# Exploring a minibinder, one mutation at a time

The target is a CAP domain-containing protein from Treponema.

Target sequence: MKEQKLADEASAPKNGFYTCGAYDKKILDAIYKYRKQKGLASIMRWDWNLHEICITHSKKMANKKQIFNINVKKISAGYEFVAQNVAFSKDVAVDEIVNLWASNSRARKNLENPDVNYFAVSSVNKSGANNVSDGCYYTLILAKK

Starting binder sequence: QLYNKYIKIYGSNNGDDDEDEPEEEDDDDEFEVTEEEQKYQFKPFLDLTEEEMEENPDLYEDLIEEFKKRFL

A model of the two together, with the target as the first chain:
Amino acid sequence: MKEQKLADEASAPKNGFYTCGAYDKKILDAIYKYRKQKGLASIMRWDWNLHEICITHSKKMANKKQIFNINVKKISAGYEFVAQNVAFSKDVAVDEIVNLWASNSRARKNLENPDVNYFAVSSVNKSGANNVSDGCYYTLILAKK
Amino acid sequence: QLYNKYIKIYGSNNGDDDEDEPEEEDDDDEFEVTEEEQKYQFKPFLDLTEEEMEENPDLYEDLIEEFKKRFL
């Protein structure tokens, strides 16, 4: 995978956080396919403000080695509706994350919301002293403006 | 519900009727994000095979256009 060189150059200087970008792509593909199968035809637009929030929150979760929700009041300004799904995965079973979200009533409700039209997703891992991955922490935000 | 020690998940939205969430103690400035970092975090969405483009063309065309508007 070509991203090893980019990760070494791009993310190493900033507190040891690295992108899990190939997995972000797999999650996005799975969510889009899931919504399509449910007859949710609306297109969601990428939102750079939400992306910044996703990166920040994924870094917080990776730093604490815990998953937890963003305070909704911190992200809801400027949006009629916001929803979030968060996850941790220690290996590459990204399809399993989306299946687990779909099996959880609150997370599923977010994936199936017919009114969201903006979104972002980002995940990070935190290398240790020997660059050993602790796993990837994911933040997905779906919103309606 | 099957819990895998490799995977944990949560979900919430602004329609949940839970208790007020506590304020986070962490200073958000410790986890500041730059435009360059946003660009790097987004690049995997631009590194697509022809098969990936063909499976979800509207999605990836929109992502490419948003990247161009933001950074180019």

Every structure and outcome here is a computed prediction, with no experimental measurement behind it.

## 1. Phe71 to Thr

The binder's Phe71, in its third helix, rests against target Trp48. Changing it to Thr sharply reduces predicted binding. The candidate cannot be placed reliably on the target, which suggests that a small polar side chain is a poor substitute for the aromatic ring.

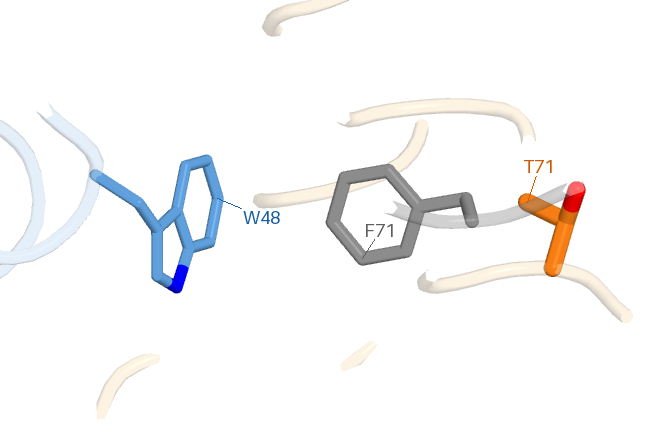
Phe71 to Thr beside target Trp48, with the old side chain gray, the new one orange and target residues blue. Here and below, any dashes link polar atoms that lie close in one sampled model; the text follows the consensus of the predictions, so the two can differ.

## 2. Lys8 to Gln

Lys8, in the binder's strand, touches target Ile67 and pairs its backbone with target Phe88. The computed verdict on Gln is inconsequential, and the starting design stays. Gln keeps the Ile67 contact, though the backbone hydrogen bond drops out, so the positive charge seems dispensable.

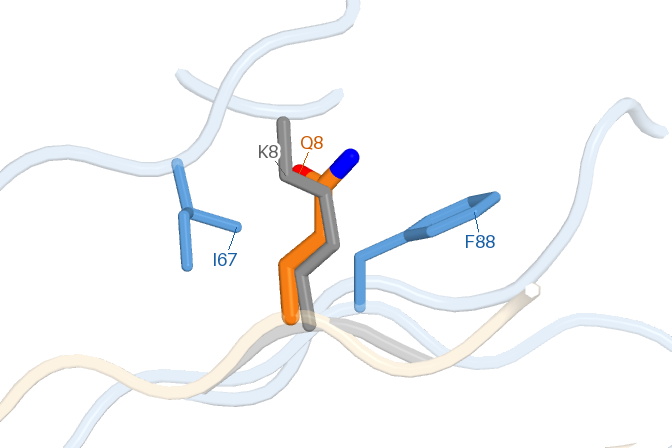
Lys8 to Gln beside target Ile67 and Phe88.

## 3. Asn13 to Ser

Further along the strand, Asn13 lies against target Phe81 and Ala83 and hydrogen-bonds to Asn110. With Ser here, the complex is expected to form about as readily, and the mutation is not kept. Ser retains the packing without the hydrogen bond, which may therefore contribute little.

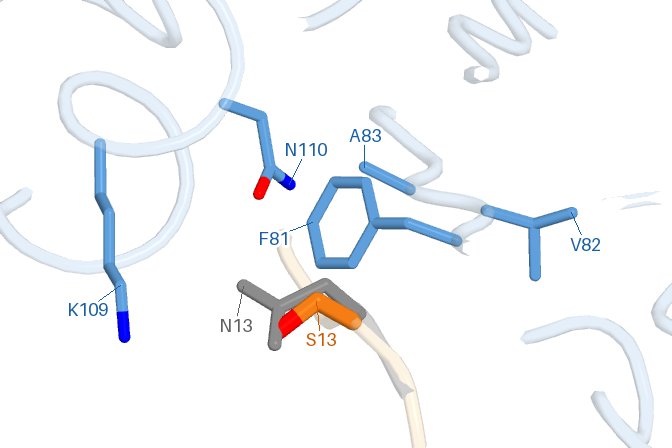
Asn13 to Ser near target Phe81, Ala83 and Asn110.

## 4. Glu37 to Arg

Glu37, in the binder's first helix, forms a salt bridge with target Lys59. Arg greatly weakens modelled binding. No dependable bound arrangement emerges, plausibly because the mutation turns an attraction into repulsion between positive charges.

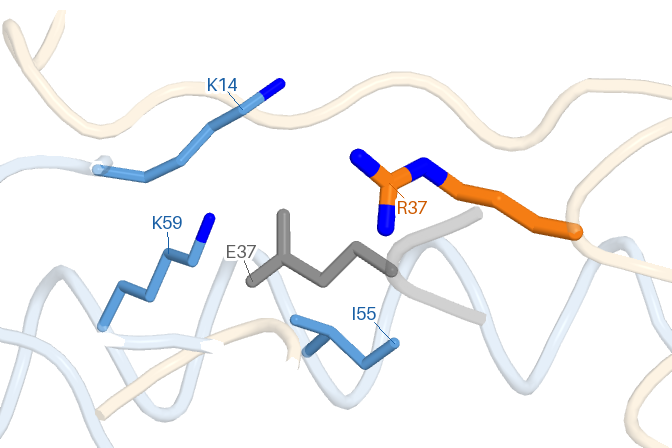
Glu37 to Arg, overlaid on the earlier design's pose, near target Lys14, Ile55 and Lys59.

## 5. Val33 to Leu

Val33, in the binder's long loop, nestles against Glu52, Ile55 and Thr56 on a target helix. The predicted verdict on Leu is strongly detrimental. The candidate's position on the target is uncertain. Both residues are hydrophobic, so Leu's extra length or different branching may be the problem.

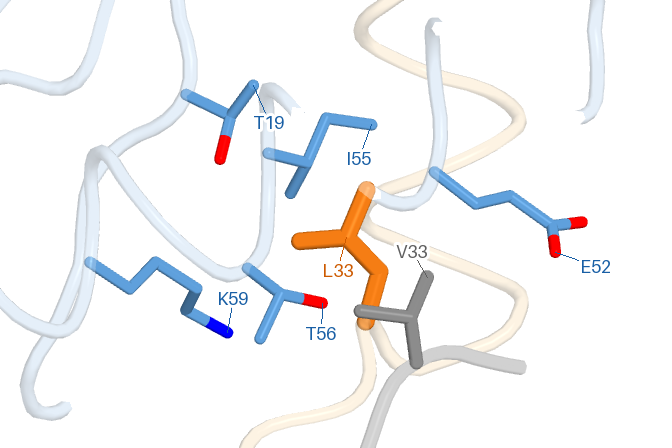
Val33 to Leu near target Glu52, Ile55 and Thr56.

## 6. Gln38 to Asn

In the binder's first helix, Gln38 hydrogen-bonds to the backbone of target Trp48, and both touches and hydrogen-bonds to target His51. With Asn, the complex is expected to form far less readily. There is no trustworthy pose to inspect, but the same amide on a shorter arm probably cannot reach those partners.

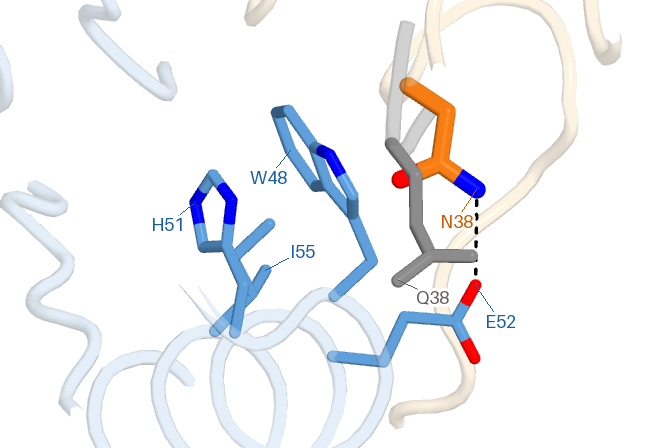
Gln38 to Asn beside target Trp48 and His51.

## 7. Gln41 to His

One helical turn along, Gln41 contacts target Thr19 and Ile55 and hydrogen-bonds to Thr19 and Ser122. His improves predicted binding, making this candidate the best design so far.

His41 keeps the packing, although neither hydrogen bond appears in this model. Nearby, binder Gln38 now meets target Ile55, and binder Tyr40 meets target Tyr18. The flat, rigid ring may seat the helix better than flexible Gln does. His41 is carried forward.

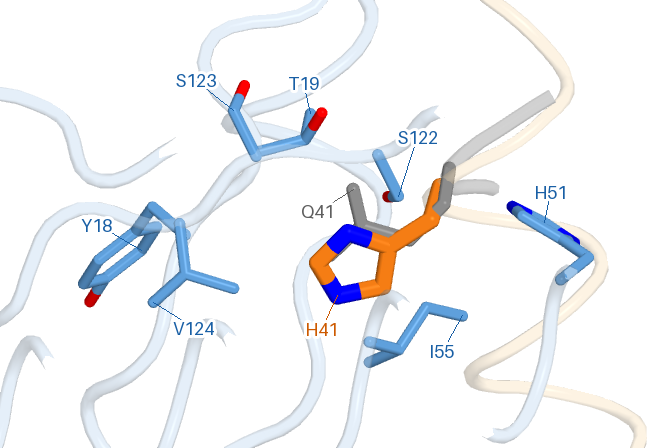
Gln41 to His among target Thr19, Ile55 and Ser122.

## 8. Phe71 to Ile

This candidate replaces binder Phe71, still resting on target Trp48, with Ile. The computed verdict is heavily detrimental. Ile makes no lasting contact with the target, suggesting that hydrophobicity alone cannot replace the reach and flat face of Phe.

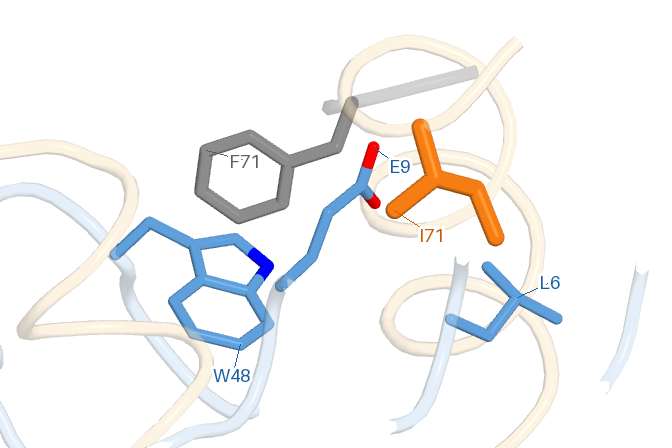
Phe71 to Ile near target Leu6, Glu9 and Trp48.

## 9. Glu24 to Thr

Glu24, in the acidic stretch of the binder's long loop, only grazes target Asn71. With Thr, the complex is predicted to form about as readily, so Glu stays. Thr finds no consistent partner, and there seems to be little to lose in this arrangement of the loop.

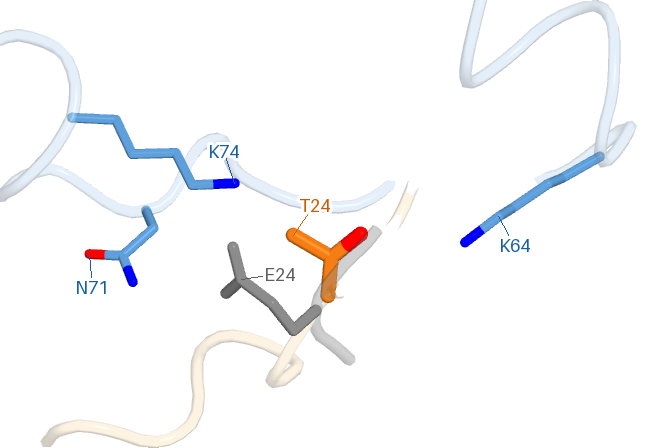
Glu24 to Thr near target Lys64, Asn71 and Lys74.

## 10. Phe42 to Ile

From the binder's first helix, Phe42 presses against target Trp46, Trp48 and His51. Ile cuts predicted binding severely. It reaches only Trp48, and binder Gln38 loses its hydrogen bond to that residue's backbone. This aromatic cluster probably needs a broad ring to span it.

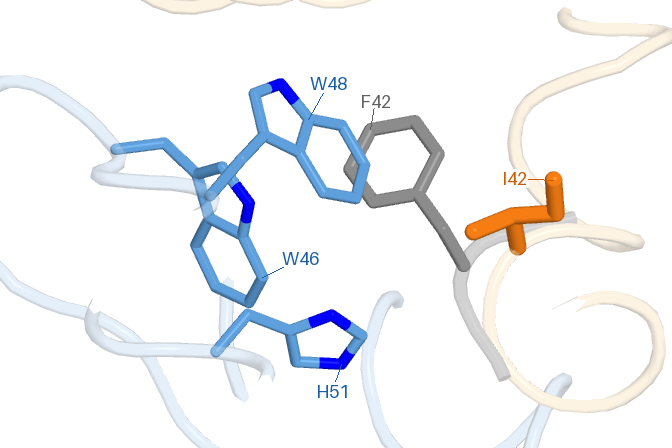
Phe42 to Ile against target Trp46, Trp48 and His51.

## 11. His41 to Asn

Binder His41 sits against target Thr19 and Ile55. The modelled verdict on Asn is strongly detrimental. Asn hydrogen-bonds to target Thr19 and the backbone of Cys20 and Gly21, but leaves Ile55, and the binder shifts. The shorter side chain may satisfy its polar groups at the expense of the wider fit.

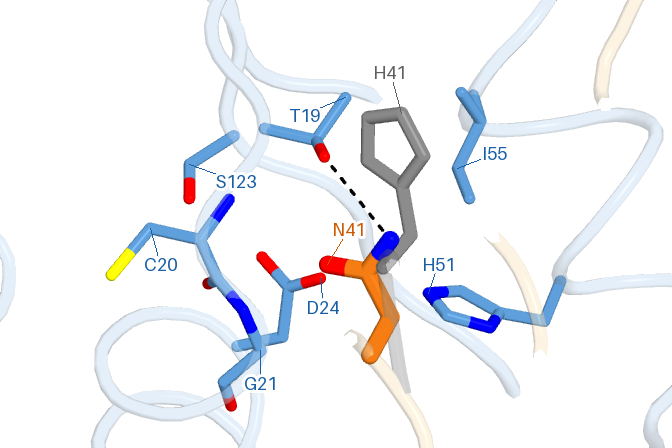
His41 to Asn near target Thr19, Cys20, Gly21 and Ile55.

## 12. Asn56 to Arg

Asn56, in the loop before the binder's third helix, hydrogen-bonds to target Asp29. With Arg, the complex is expected to form much less readily. Arg lies against target Tyr32 instead of pairing with Asp29, the binder shifts, and binder Tyr60 loses its packing against Asp29. Arg is perhaps too long for this spot.

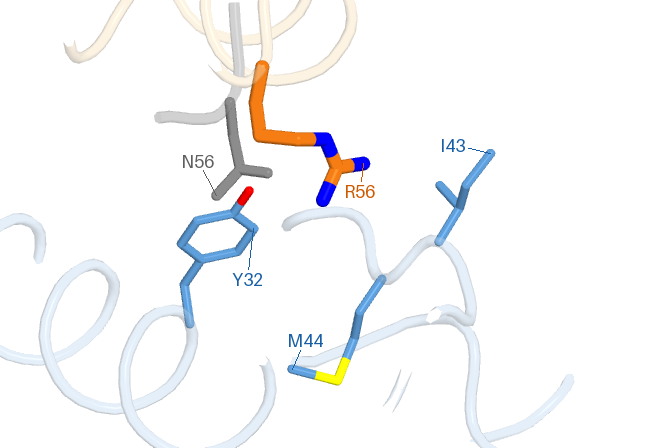
Asn56 to Arg near target Tyr32, Ile43 and Met44, with the old binder overlaid on the new pose.

## 13. Glu66 to Lys

Glu66, in the binder's third helix, forms a salt bridge with target Arg45. Lys does essentially nothing to predicted binding and is not kept. It hydrogen-bonds to the backbone of target Trp46 and leans on Trp48, which may offset the lost charge pair.

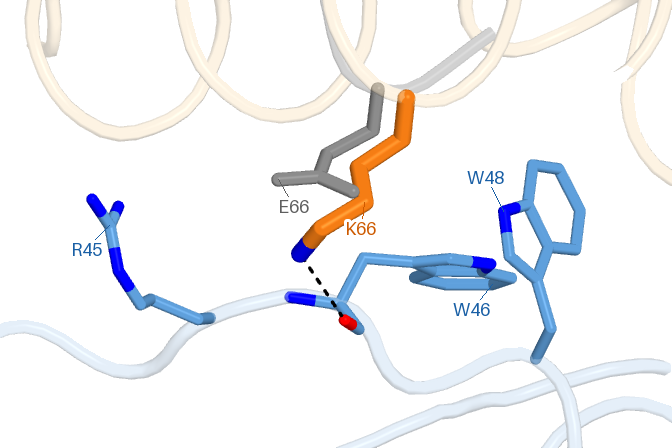
Glu66 to Lys beside target Arg45, Trp46 and Trp48.

## 14. Glu23 to Val

Glu23, in the binder's acidic loop, has no stable partner on the target. The computed verdict on Val is beneficial, and this candidate becomes the best design so far.

Val23 touches target Asn71. The binder's strand gains packing too, with Ile9 on target Ala87 and Tyr10 on target Ile67 and Val86. A compact, uncharged residue may help this highly charged loop settle. Both Val23 and His41 are carried forward.

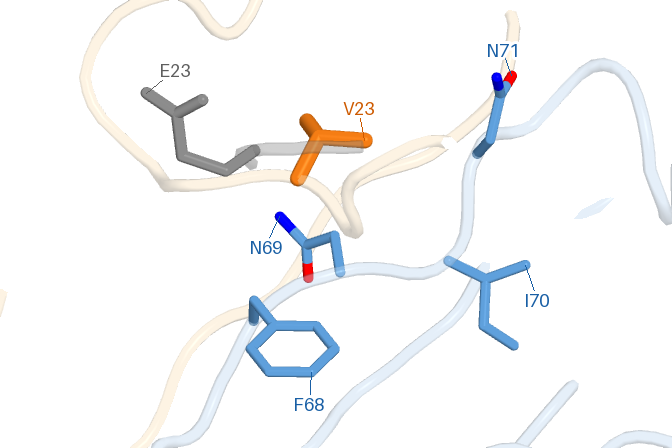
Glu23 to Val near target Phe68 through Asn71, with the old binder overlaid on the new pose.

## 15. Phe31 to Ile

Later in that loop, Phe31 contacts target Phe17, Lys59, Lys60 and Asn63, while its backbone hydrogen-bonds to Thr56. Ile greatly reduces predicted binding. It touches Thr56 and the lysines but loses Phe17, Asn63 and the hydrogen bond, probably because it cannot cover as much surface as the ring.

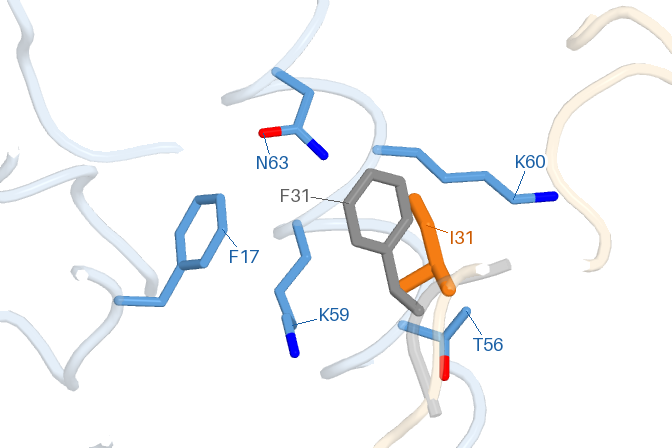
Phe31 to Ile among target Phe17, Thr56, Lys59, Lys60 and Asn63.

## 16. Glu36 to Arg

Glu36, in the binder's first helix, makes no persistent target contact. The predicted verdict on Arg is strongly detrimental. Arg merely brushes target Glu9 and Ser11, while binder Glu37 loses a hydrogen bond to target Asn15. The contacts do not readily explain so large a drop.

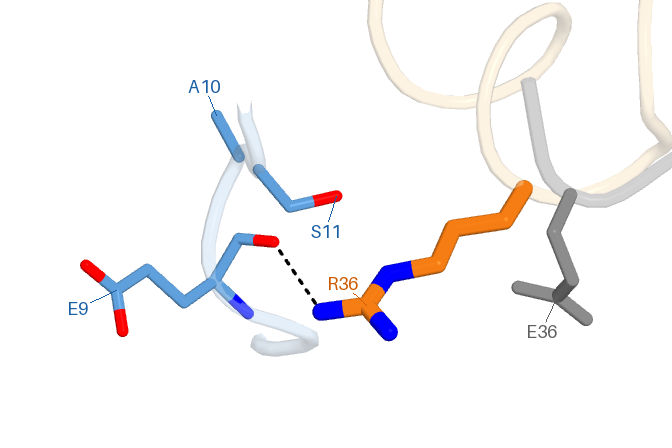
Glu36 to Arg near target Glu9, Ala10 and Ser11.

## 17. Leu63 to Val

Leu63, in the binder's third helix, leans on target Trp46. With Val, the complex is expected to form far less readily. Val still touches Trp46, so the cause is unclear, though the shorter side chain may fill the space less snugly.

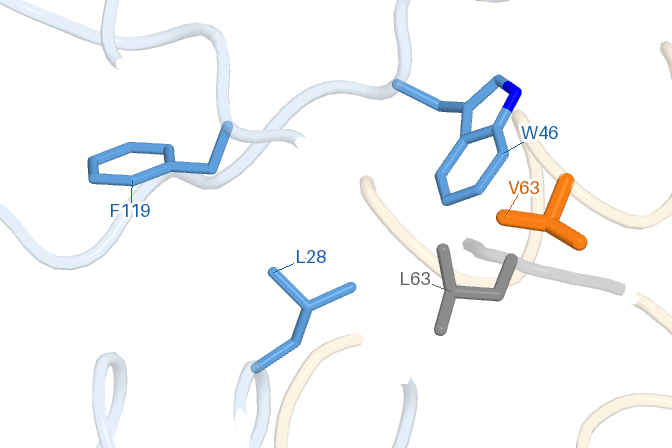
Leu63 to Val near target Leu28, Trp46 and Phe119.

## 18. Phe71 to Asn

Here Asn replaces binder Phe71, the partner of target Trp48. Predicted binding falls below that of the best design so far. Asn holds no steady contact with the target, which, together with the Thr and Ile results, points to a need for the ring.

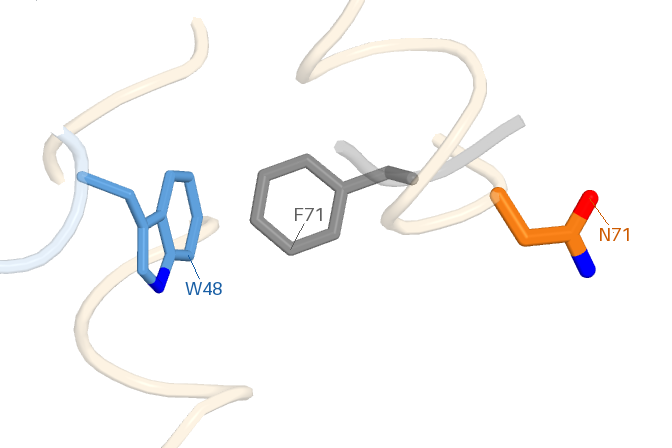
Phe71 to Asn beside target Trp48.

## 19. His41 to Asn, with Val23 present

Binder His41 now hydrogen-bonds to target Ser122 as well as touching Thr19 and Ile55. The computed verdict on Asn in this setting is severely detrimental. Asn bonds to target Thr19 and the Gly21 backbone, but again leaves Ile55 as the binder shifts. Reaching Ile55 appears to matter more than adding hydrogen bonds.

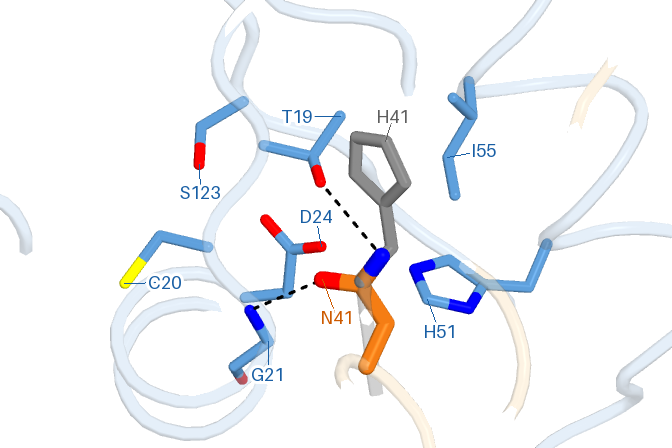
His41 to Asn near target Thr19, Gly21 and Ile55.

## What this target wants from a binder

The best design overall carries Glu23 to Val and Gln41 to His. It is predicted to bind better than the starting design, and its interface is modelled with confidence.

Final sequence: QLYNKYIKIYGSNNGDDDEDEPVEEDDDDEFEVTEEEQKYHFKPFLDLTEEEMEENPDLYEDLIEEFKKRFL

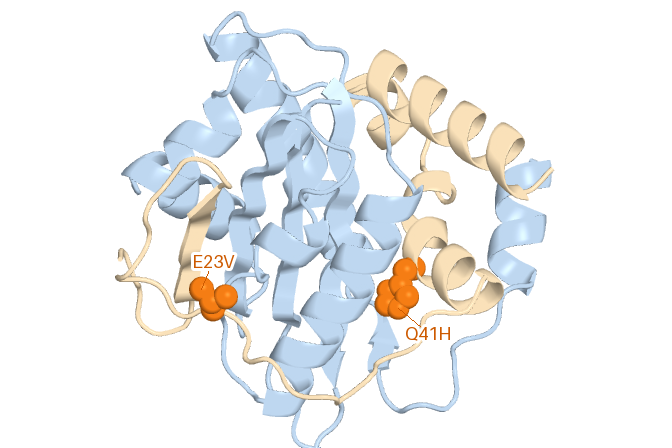
The final complex, with the target pale blue, the binder pale orange and the side chains that differ from the start as orange spheres.

The predictions favor aromatic rings at binder positions 42 and 71, against the target's tryptophan patch, and at 31, beside target Phe17. Aliphatic shape counts too, with Val preferred at binder position 33 and Leu at 63.

In the binder's first helix, they favor Glu37 opposite target Lys59, Gln38 reaching target Trp48 and His51, and His41 against target Thr19 and Ile55. The binder's strand pairs with the target's backbone and tolerates Gln at 8 or Ser at 13. In the acidic loop, Val is favored at 23. Neighboring Glu24 forms salt bridges with target Lys60 and Lys74 in the final model, so its earlier tolerance may no longer hold.

The predictions argue against removing those rings, swapping Val and Leu at 33 or 63, shortening 38 or 41 to Asn, or placing Arg at 36, 37 or 56. Across this interface, they favor side chains with suitable reach and shape as well as suitable chemistry.